The target was a phage tail tube assembly chaperone from Leuconostoc, or possibly one domain of it.

Target sequence: MSVKIMSVKINVAKELGIKKAIEVEPTNKVVRNTWKFQKTQVKMSINQATRGDSEEAIEEMLDSMLATQDETISYVTDTLRLTSAQAKKIDDMTFNETVDLANKISAKILGIETVEATEEEVGLEA

Starting antibody Fv, with the heavy and light chains each numbered sequentially: VH: QVQLVQSGAEVKKPGASVKVSCKAFGYTFTKGFIHWVRQAPGQGLEWVGWILVKVGVTNYAQKFQGRVTMTRDTSISTAYMELSRLRSDDTAVYYCARLASPVHPLDIWGQGTMVTVSS VL: DIQMTQSPSSVSASVGDRVTIACRASESVFIFVNWYQQRPGKAPQLLIYAASILQSGVPSRFSGSGSGTDFTLTINSLQPEDFATYYCQQDYDGDPTFGGGTKLEIK

Predicted structure:
Amino acid sequence: MSVKIMSVKINVAKELGIKKAIEVEPTNKVVRNTWKFQKTQVKMSINQATRGDSEEAIEEMLDSMLATQDETISYVTDTLRLTSAQAKKIDDMTFNETVDLANKISAKILGIETVEATEEEVGLEA
Amino acid sequence: QVQLVQSGAEVKKPGASVKVSCKAFGYTFTKGFIHWVRQAPGQGLEWVGWILVKVGVTNYAQKFQGRVTMTRDTSISTAYMELSRLRSDDTAVYYCARLASPVHPLDIWGQGTMVTVSS
Amino acid sequence: DIQMTQSPSSVSASVGDRVTIACRASESVFIFVNWYQQRPGKAPQLLIYAASILQSGVPSRFSGSGSGTDFTLTINSLQPEDFATYYCQQDYDGDPTFGGGTKLEIK
């Protein structure tokens, strides 16, 4: 029986220009924040599927998207422990790019299969 | 066929410890969580805690903090729950259940393990 | 912890009756409530998740509704196999909790 406690390595060179993969220790706080992020994604998906076409419904959808964007940015910055300078690079990302990055992070933490990291280091988790 | 198979019934004396196993079949064990839920005779369901299988991070209900330990051995796709300093009110059926991710419900349950604590 | 208060604790009903079971959360859980059925001597089985979505294979006489703090499970036209105990459960905040259960008995 062998127990390996491993940090999760997340490559963000494409999104944030940070060449070295960021090591994330999956603390209880990180896992609970990942849980909450995934619930927010479900809530938004359901709200979007059931929303009507009135001006009021469209306005509510836009407000929800802005709130979701703020929550997604916070999840990324807090989980990766980005410096203020690194976090500002998210301002140059589209909403979909930010969500895609957050989804990559959350999948890695939860152990869900992800698009493979590139040819960088072979970790002990293999 | 996705299933969880638990170890057999246990009889323990007050003050002892018990370790229940939960072996996974038919899915990638390192994806998601294993939850532990117990049910005292004639009583409702009570969440004990979860383990995020890949990394081994745990979260326990406050009631069990300091007495419960959840572990896993990924080489044999098996999760464990150990409860120490047993007392008579720990007599219950202990279930393991899979959570594939936080956006899913507890969809696969083990058959349960009866733990009886009596003097 | 988010407390889930379930009522009634038991109900007697006849085959063909309509039964409604209530569950209240101590704070908003949005739609993140699941319902389980437990037959005597068996593990719980998932019936409904996300307040209103039926699990695959669950008969359409079961339905769920609610959001925020107030949730219901409705069973239309009870069948003999529906006499069981029913539990609600929230999974919103990463510390799941269950309601106290509702035992549905044959009258």
């Amino acid at each position: 029986m062998s127990v390996k406690i491993m940090s999760v390595k997340i490559n963000v060179a494409k999104e944030l220009g940070i060449k070295k993969a960021i090591e994330v220790e999956p603390t209880n706080k990180v896992v609970r924040n990942t849980w909450k992020f995934q619930k927010t994604q479900v809530k938004m998906s359901i709200n979007q599927a059931t929303r009507g076409d009135s001006e009021e419904a469209i306005e509510e959808m836009l407000d929800s998207m802005l709130a979701t964007q703020d929550e997604t940015i916070s999840y990324v910055t807090d989980t990766l422990r980005l410096t203020s300078a690194q976090a500002k690079k998210i301002d140059d990302m589209t909403f979909n790019e930010t969500v895609d990055l957050a989804n990559k992070i959350s999948a890695k933490i939860l152990g869900i299969e992800t698009v493979e990291a590139t040819e960088e280091e072979v970790g002990l988790e293999a | 066929q996705v299933q969880l198979v638990q170890s057999g019934a246990e009889v323990k004396k007050p003050g002892a410890s018990v370790k229940v196993s939960c072996k996974a079949f038919g899915y990638t064990f390192t994806k998601g969580f294993i939850h532990w839920v117990r049910q005292a005779p004639g009583q409702g369901l009570e969440w004990v805690g979860w383990i995020l299988v890949k990394v081994g991070v745990t979260n326990y209900a406050q009631k069990f903090q300091g007495r419960v330990t959840m572990t896993r051995d990924t080489s044999i796709s098996t999760a464990y729950m150990e409860l120490s300093r047993l007392r008579s009110d720990d007599t219950a059926v202990y279930y393991c259940a899979r959570l594939a991710s936080p956006v899913h419900p507890l969809d696969i349950w083990g058959q349960g393990t009866m733990v009886t604590v009596s003097s | 912890d988010i407390q889930m208060t379930q009522s009634p604790s038991s109900v007697s009903a006849s085959v063909g009756d309509r039964v409604t079971i209530a569950c209240r959360a101590s704070e908003s859980v949005f739609i993140f409530v699941n319902w389980y059925q437990q037959r005597p001597g068996k593990a719980p089985q998932l019936l409904i998740y996300a307040a209103s979505i039926l699990q695959s294979g669950v008969p359409s006489r079961f339905s769920g509704s609610g959001s925020g703090t107030d949730f219901t499970l409705t069973i239309n036209s009870l069948q003999p196999e529906d006499f069981a105990t029913y539990y609600c459960q929230q999974d919103y905040d990463g510390d799941p909790t269950f309601g106290g259960g509702t035992k549905l008995e044959i009258k």

All structures and binding outcomes here were predicted by a computer model, and none was measured.

## Step 1: Heavy F33L

Heavy F33L, in CDR-H1, was strongly disfavored by the calculation relative to the starting design, which served as the baseline. The phenylalanine had rested against a hydrophobic patch formed by target V31, W35 and L110. With leucine, the model could not place the antibody reliably. Leucine is also hydrophobic, so the patch probably needed the reach or flat face of the aromatic ring. The swap was dropped.

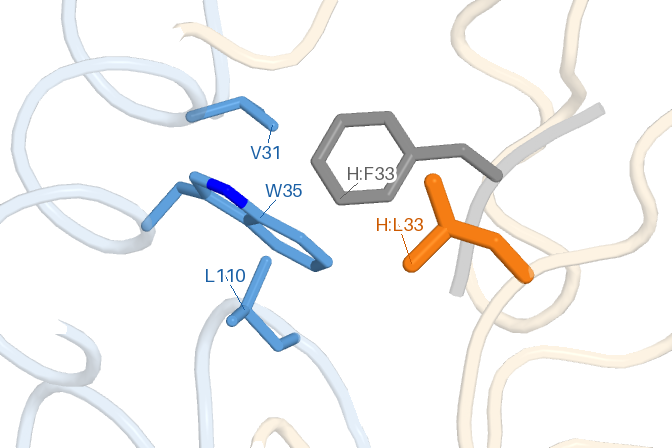
Heavy F33L, with the old side chain in gray, the new one in orange, and target V31, W35 and L110 in blue. Throughout, dashed lines are the polar contacts of just the one model drawn; the text counts only contacts that most of the models share.

## Step 2: Heavy G32I

One position earlier in the loop, heavy G32I decreased predicted affinity and was not kept. The glycine had only grazed target L110, and the variant gave no dependable pose to inspect. Isoleucine might seem a natural partner for a leucine, but glycine fits tight spaces and allows backbone angles that a branched residue resists. Either property could have mattered here.

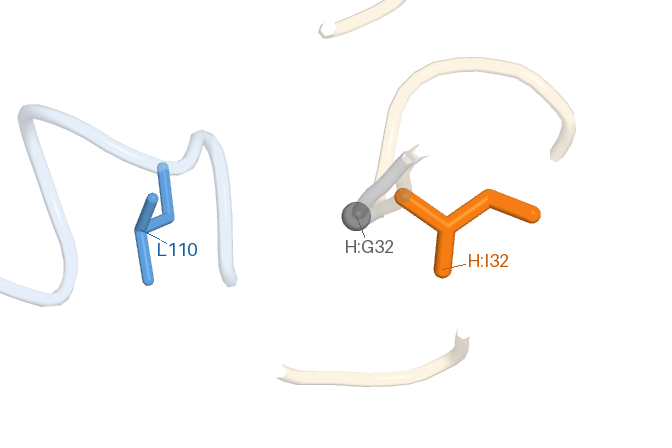
Heavy G32I beside target L110.

## Step 3: Light D91F

Light D91F, in CDR-L3, left predicted affinity about the same. The aspartate had formed a salt bridge with target K39, while its backbone hydrogen-bonded to target W35 and K39. Phenylalanine kept the backbone bond to K39 and traded the other interactions for packing against W35.

Nearby, the backbone of light Y92 gained a hydrogen bond to target K39. The backbone bonds from heavy T58 to target N28 and from heavy P102 to target K39 were lost, as was the contact between heavy K54 and target G111. The gains and losses appeared to cancel, and the baseline kept its aspartate.

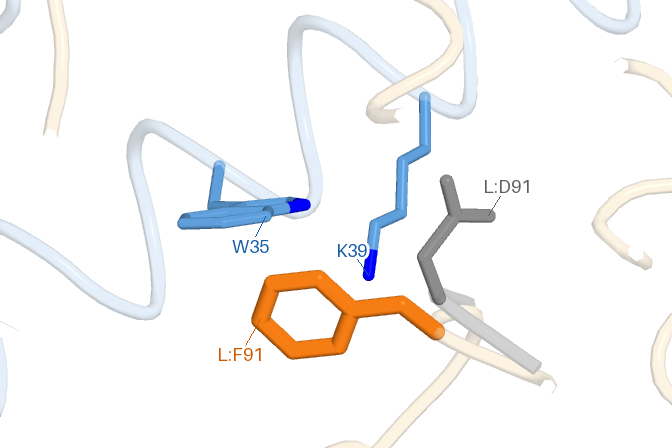
Light D91F with target W35 and K39, the old binder superimposed on the new pose.

## Step 4: Light D93S

The calculation favored light D93S, also in CDR-L3, and this variant became the baseline. The aspartate had made only glancing contact with target R32 and W35, and the smaller, neutral serine merely brushed W35.

The clearer changes lay elsewhere. Heavy P102 met target V42, light F32 reached target K43, and light I53 touched target V122. Meanwhile heavy F33 and W50 lost contact with target W35, and heavy K54 with target G111. Serine may have let the antibody settle a little differently, but its own contacts did not explain the gain.

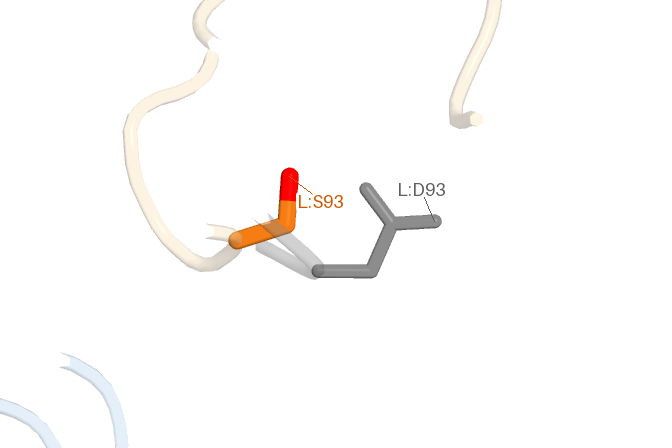
Light D93S, with no target residue near enough to be drawn.

## Step 5: Heavy V55R

Predicted affinity decreased with heavy V55R, in CDR-H2. Valine had leaned on target P26. The longer arginine kept that contact, reached target V8, and hydrogen-bonded to the backbone of target K108 and I109. Heavy F33 also regained target W35, and heavy V57 met target N28.

Against this, the backbone hydrogen bonds from heavy G32 to target L110 and from light D91 to target W35 disappeared, along with the contact between light I53 and target V122. Accommodating arginine may have cost more across this interface than it returned locally. The baseline was unchanged.

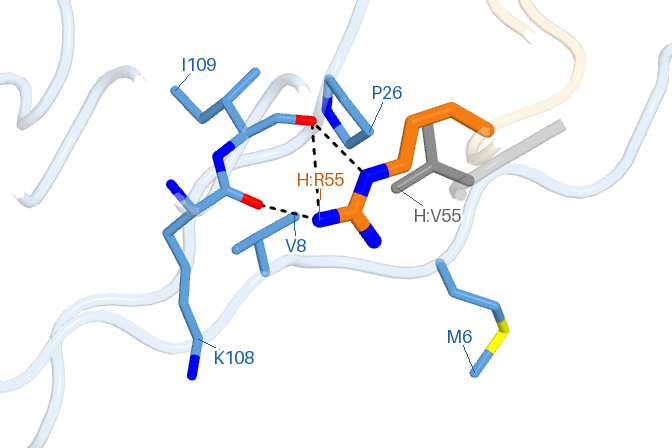
Heavy V55R among target M6, V8, P26, K108 and I109.

## Step 6: Light D91A

Light D91A brought a large decrease in predicted affinity and was discarded. In the baseline, this aspartate made a salt bridge to target K39 and a backbone hydrogen bond to target W35. The alanine variant had no trustworthy pose.

Lost charge alone was an unlikely explanation, since neutral phenylalanine had been tolerated in step 3, albeit on the earlier baseline. More plausibly, the position needed a side chain that engaged the target through either charge or packing, and alanine was too small to substitute.

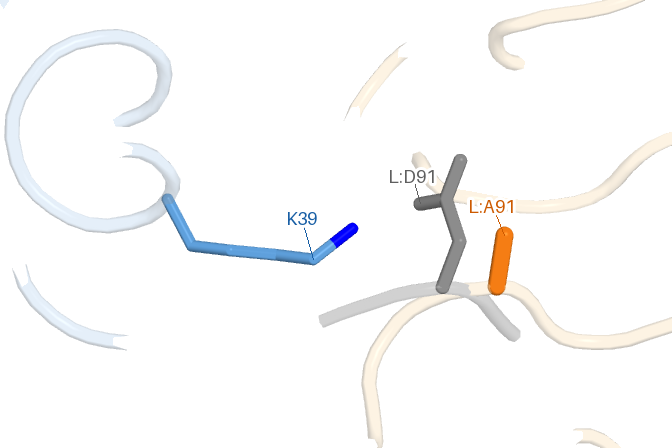
Light D91A next to target K39.

## Step 7: Heavy F33L with light S93

Heavy F33L, now made on the baseline carrying light S93, was again strongly disfavored by the calculation. Here the phenylalanine touched target V31 and L110 but not W35, and replacing it still left the binding mode unresolved. This suggested that the ring's value went beyond its contact with the tryptophan. Phenylalanine stayed.

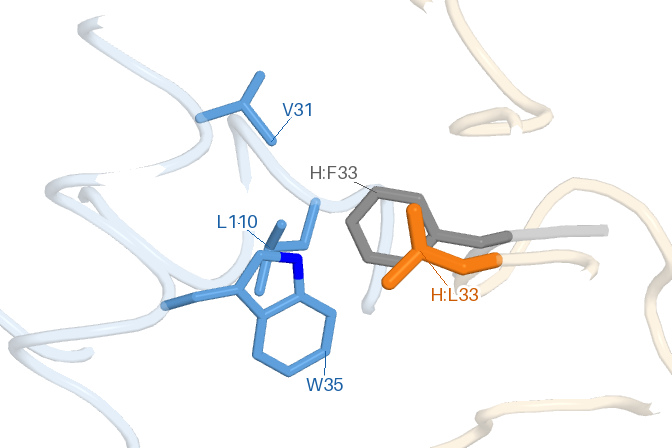
Heavy F33L with target V31, W35 and L110.

## Step 8: Light F32I

In CDR-L1, light F32I sharply decreased predicted affinity and was set aside. The ring had lain across target K39, V42 and K43, neighbors on one face of a helix. Although lysines end in a charge, their long carbon stems offer a good surface for an aromatic ring. The shorter, branched isoleucine probably could not cover that surface, though the model produced no reliable complex to confirm it.

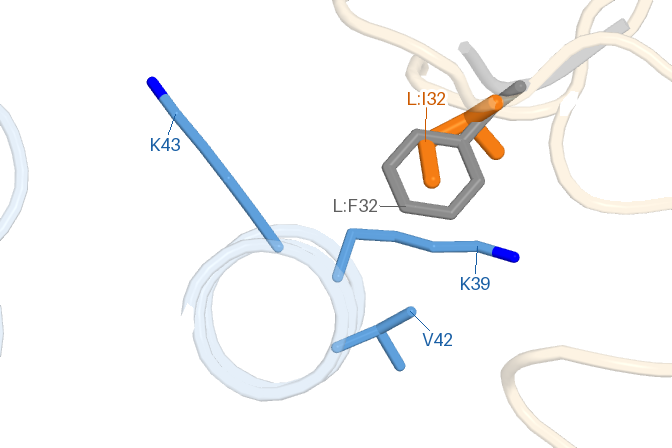
Light F32I alongside target K39, V42 and K43.

## Step 9: Heavy G32D

The calculation strongly disfavored heavy G32D, so the baseline stood. The glycine had shared a backbone-to-backbone hydrogen bond with target L110, and the aspartate variant could not be placed with confidence. Both a hydrophobic and a charged replacement had now fared badly, which pointed to a need for glycine's small size or flexibility. Putting a charge near the target's leucine may have added a further penalty.

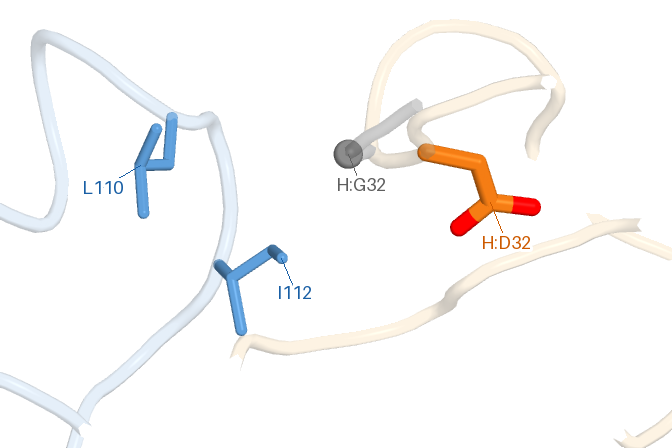
Heavy G32D near target L110 and I112, the variant superimposed on the earlier design's pose.

## Step 10: Heavy N59D

Heavy N59D, in CDR-H2, caused a steep decrease in predicted affinity and was not carried forward. The asparagine had sat against target N28 and hydrogen-bonded to target R32. An aspartate near an arginine looks attractive on paper, yet no convincing pose emerged. The swap preserved shape while adding charge and removing the side chain's ability to donate a hydrogen bond, so the site may have depended on a neutral amide.

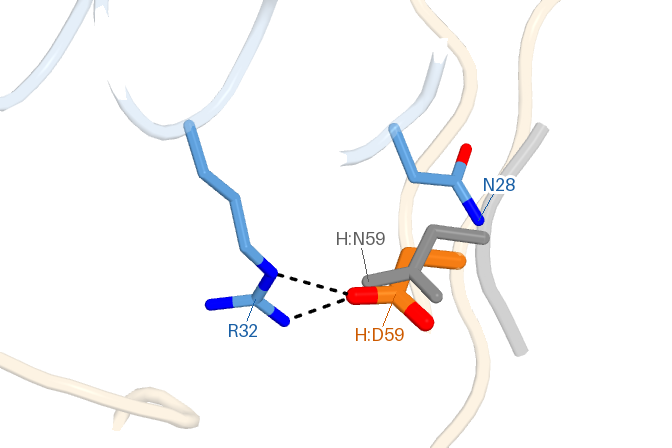
Heavy N59D with target N28 and R32.

## Step 11: Heavy P102Q

The calculation was essentially indifferent to heavy P102Q, in CDR-H3. Proline had nestled against target W35, Q38 and V42, with a backbone hydrogen bond to target K39. Glutamine preserved all of this except the V42 contact, and added packing against K39 and a hydrogen bond to Q38. Heavy F33 also picked up target W35 and I112.

These additions may have been offset by the loss of proline's rigidity, or by the cost of stripping water from an amide. The baseline retained proline.

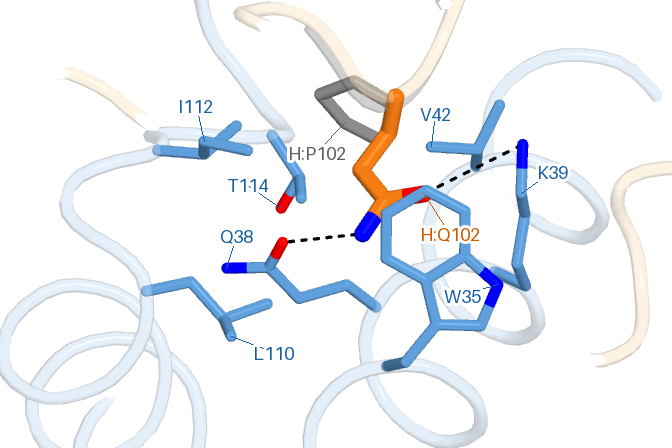
Heavy P102Q amid target residues including W35, Q38, K39 and V42.

## Step 12: Light G94P

Predicted affinity increased with light G94P, in CDR-L3, and the swap joined light D93S in the baseline. Glycine had scarcely reached target R32 and W35, whereas the proline ring pressed against both and against target K36. Heavy F33 and W50 returned to target W35, and heavy V57 to target V31, while heavy P102 lost target V42 and light I53 lost target V122.

Proline probably helped by supplying nonpolar surface where there had been little. It may also have stiffened the loop in a shape suited to the target helix.

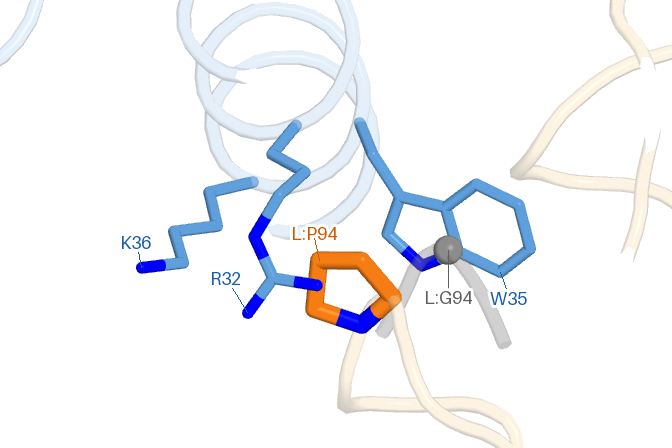
Light G94P beside target R32, W35 and K36.

## Step 13: Light S93D

Light S93D, which restored the starting residue, made no appreciable difference to predicted affinity. The serine's backbone hydrogen bond to target W35 gave way to a salt bridge between aspartate and target R32. Heavy V103 gained target V122, but heavy W50 lost target W35, heavy V57 lost target V31, and heavy T58 lost its backbone bond to target N28.

Serine remained in the baseline, although its advantage from step 4 was no longer evident. With proline next door, aspartate seemed able to pair with the arginine well enough to break even.

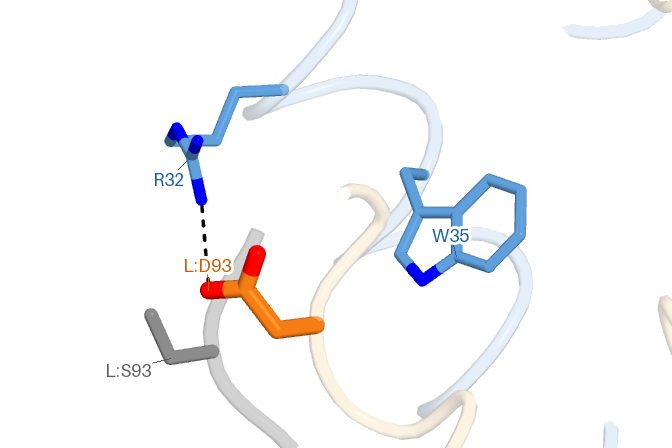
Light S93D with target R32 and W35.

## Step 14: Light F32E

Light F32E was disfavored by the calculation and left out. In this baseline, the phenylalanine covered target K39 and V42. Glutamate stayed against K39 and formed a salt bridge with it, but gave up V42.

CDR-H3 picked up contacts with target W35, K39 and I112, while heavy W50 left target W35 and heavy T58 and N59 lost their hydrogen bonds to target N28. Taken with the isoleucine result, this suggested that a complementary charge could replace only part of what the broad ring provided.

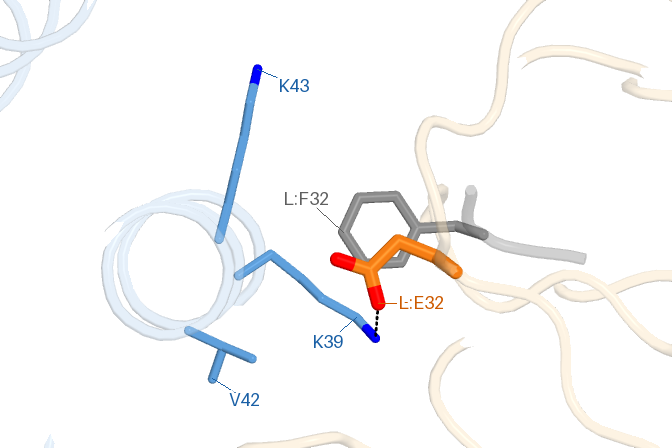
Light F32E near target K39, V42 and K43.

## Step 15: Heavy L99M

Heavy L99M, in CDR-H3, increased predicted affinity and entered the baseline. Leucine and methionine both lay against target W35, and the only other change was the loss of the backbone hydrogen bond from light S93 to that tryptophan. The contacts therefore did not account for the gain. One possibility was that methionine, being unbranched and more flexible, fitted the indole ring more closely.

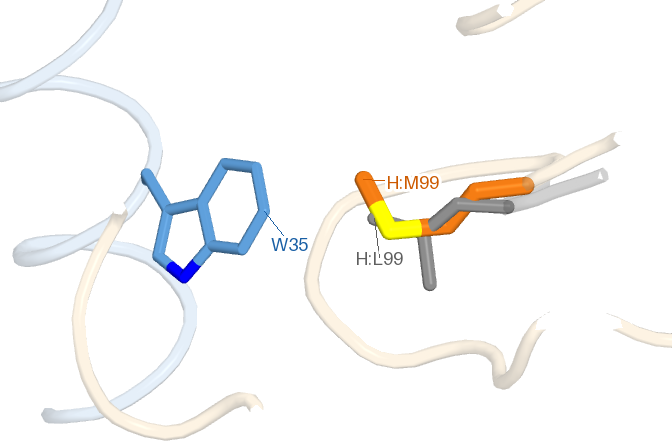
Heavy L99M next to target W35.

## Step 16: Heavy V55R with light P94 and heavy M99

Heavy V55R, made on the updated baseline, was favored by the calculation and carried forward. As in step 5, arginine kept valine's contact with target P26, added target V8, and hydrogen-bonded to the backbone of target K108 and I109. Its guanidinium group is well suited to donating such bonds to backbone carbonyls.

This time nothing was lost elsewhere. Light G94P and heavy L99M had both arrived in the interim and may have steadied the interface enough to accept the arginine, although no variant separated their contributions to that effect.

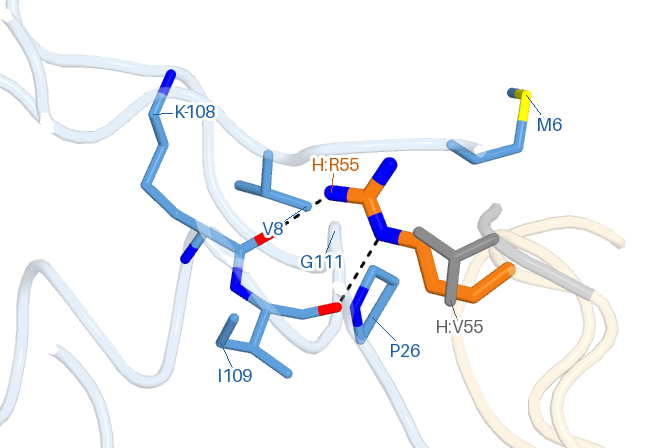
Heavy V55R with target M6, V8, P26, K108, I109 and G111.

## Step 17: Light P94Q

With light P94Q, predicted affinity decreased greatly, and the baseline kept proline. Glutamine still touched target R32 and W35 but lost proline's contact with target K36. Farther away, heavy F33 came off target V31 and L110, and heavy T58 lost its backbone bond to target N28. New contacts from heavy K54 to target G111 and from heavy V103 to target K39 evidently did not compensate.

Both glycine and glutamine had ranked below proline here, which suggested that its constrained ring helped position the wider interface.

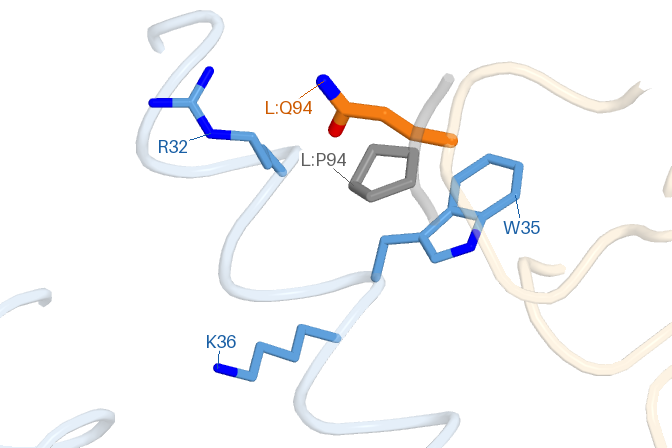
Light P94Q alongside target R32, W35 and K36.

## What the predictions favored

The best design overall came from step 16 and combined light D93S and G94P with heavy L99M and V55R. Its predicted affinity was far higher than that of the starting design, and its interface was modelled with confidence.

Final sequence: VH: QVQLVQSGAEVKKPGASVKVSCKAFGYTFTKGFIHWVRQAPGQGLEWVGWILVKRGVTNYAQKFQGRVTMTRDTSISTAYMELSRLRSDDTAVYYCARMASPVHPLDIWGQGTMVTVSS VL: DIQMTQSPSSVSASVGDRVTIACRASESVFIFVNWYQQRPGKAPQLLIYAASILQSGVPSRFSGSGSGTDFTLTINSLQPEDFATYYCQQDYSPDPTFGGGTKLEIK

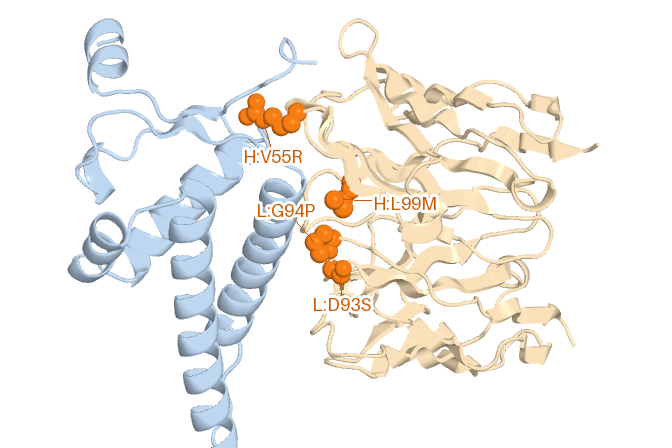
The whole final complex, with the target in pale blue, the antibody in pale orange, and side chains that differ from the start as orange spheres.

The modelled interface centered on target W35, surrounded by heavy F33, H35, W50, M99 and P102 and light P94 and P96. Heavy F33 and L52 covered the adjoining hydrophobic patch at target V31 and L110, while light F30, I31 and F32 followed the helix from target K39 to I46. Polar links completed the site, including heavy N59 with target N28 and R32, light D91 with target K39, and light D95 with target R32.

Among the residues compared, the predictions favored aromatic rings at heavy 33 and light 32, glycine at heavy 32, a neutral amide at heavy 59, flexible methionine at heavy 99, and rigid proline at light 94. Arginine at heavy 55 was favored only on the baseline that already carried those last two. Light 91 accepted either an acid for target K39 or a ring for target W35. Heavy 102 tolerated proline or glutamine, and light 93 tolerated serine or aspartate once light P94 was present.

The predictions argued against replacing the phenylalanines at heavy 33 and light 32 with smaller side chains, trimming light 91 to alanine, adding bulk at heavy 32, or giving up the proline at light 94. They also disfavored acids at heavy 59 and light 32, even with a positive target residue close by. Overall, they favored close packing around target W35 and along its helix, with new polar contacts added where the rest of the interface stayed intact.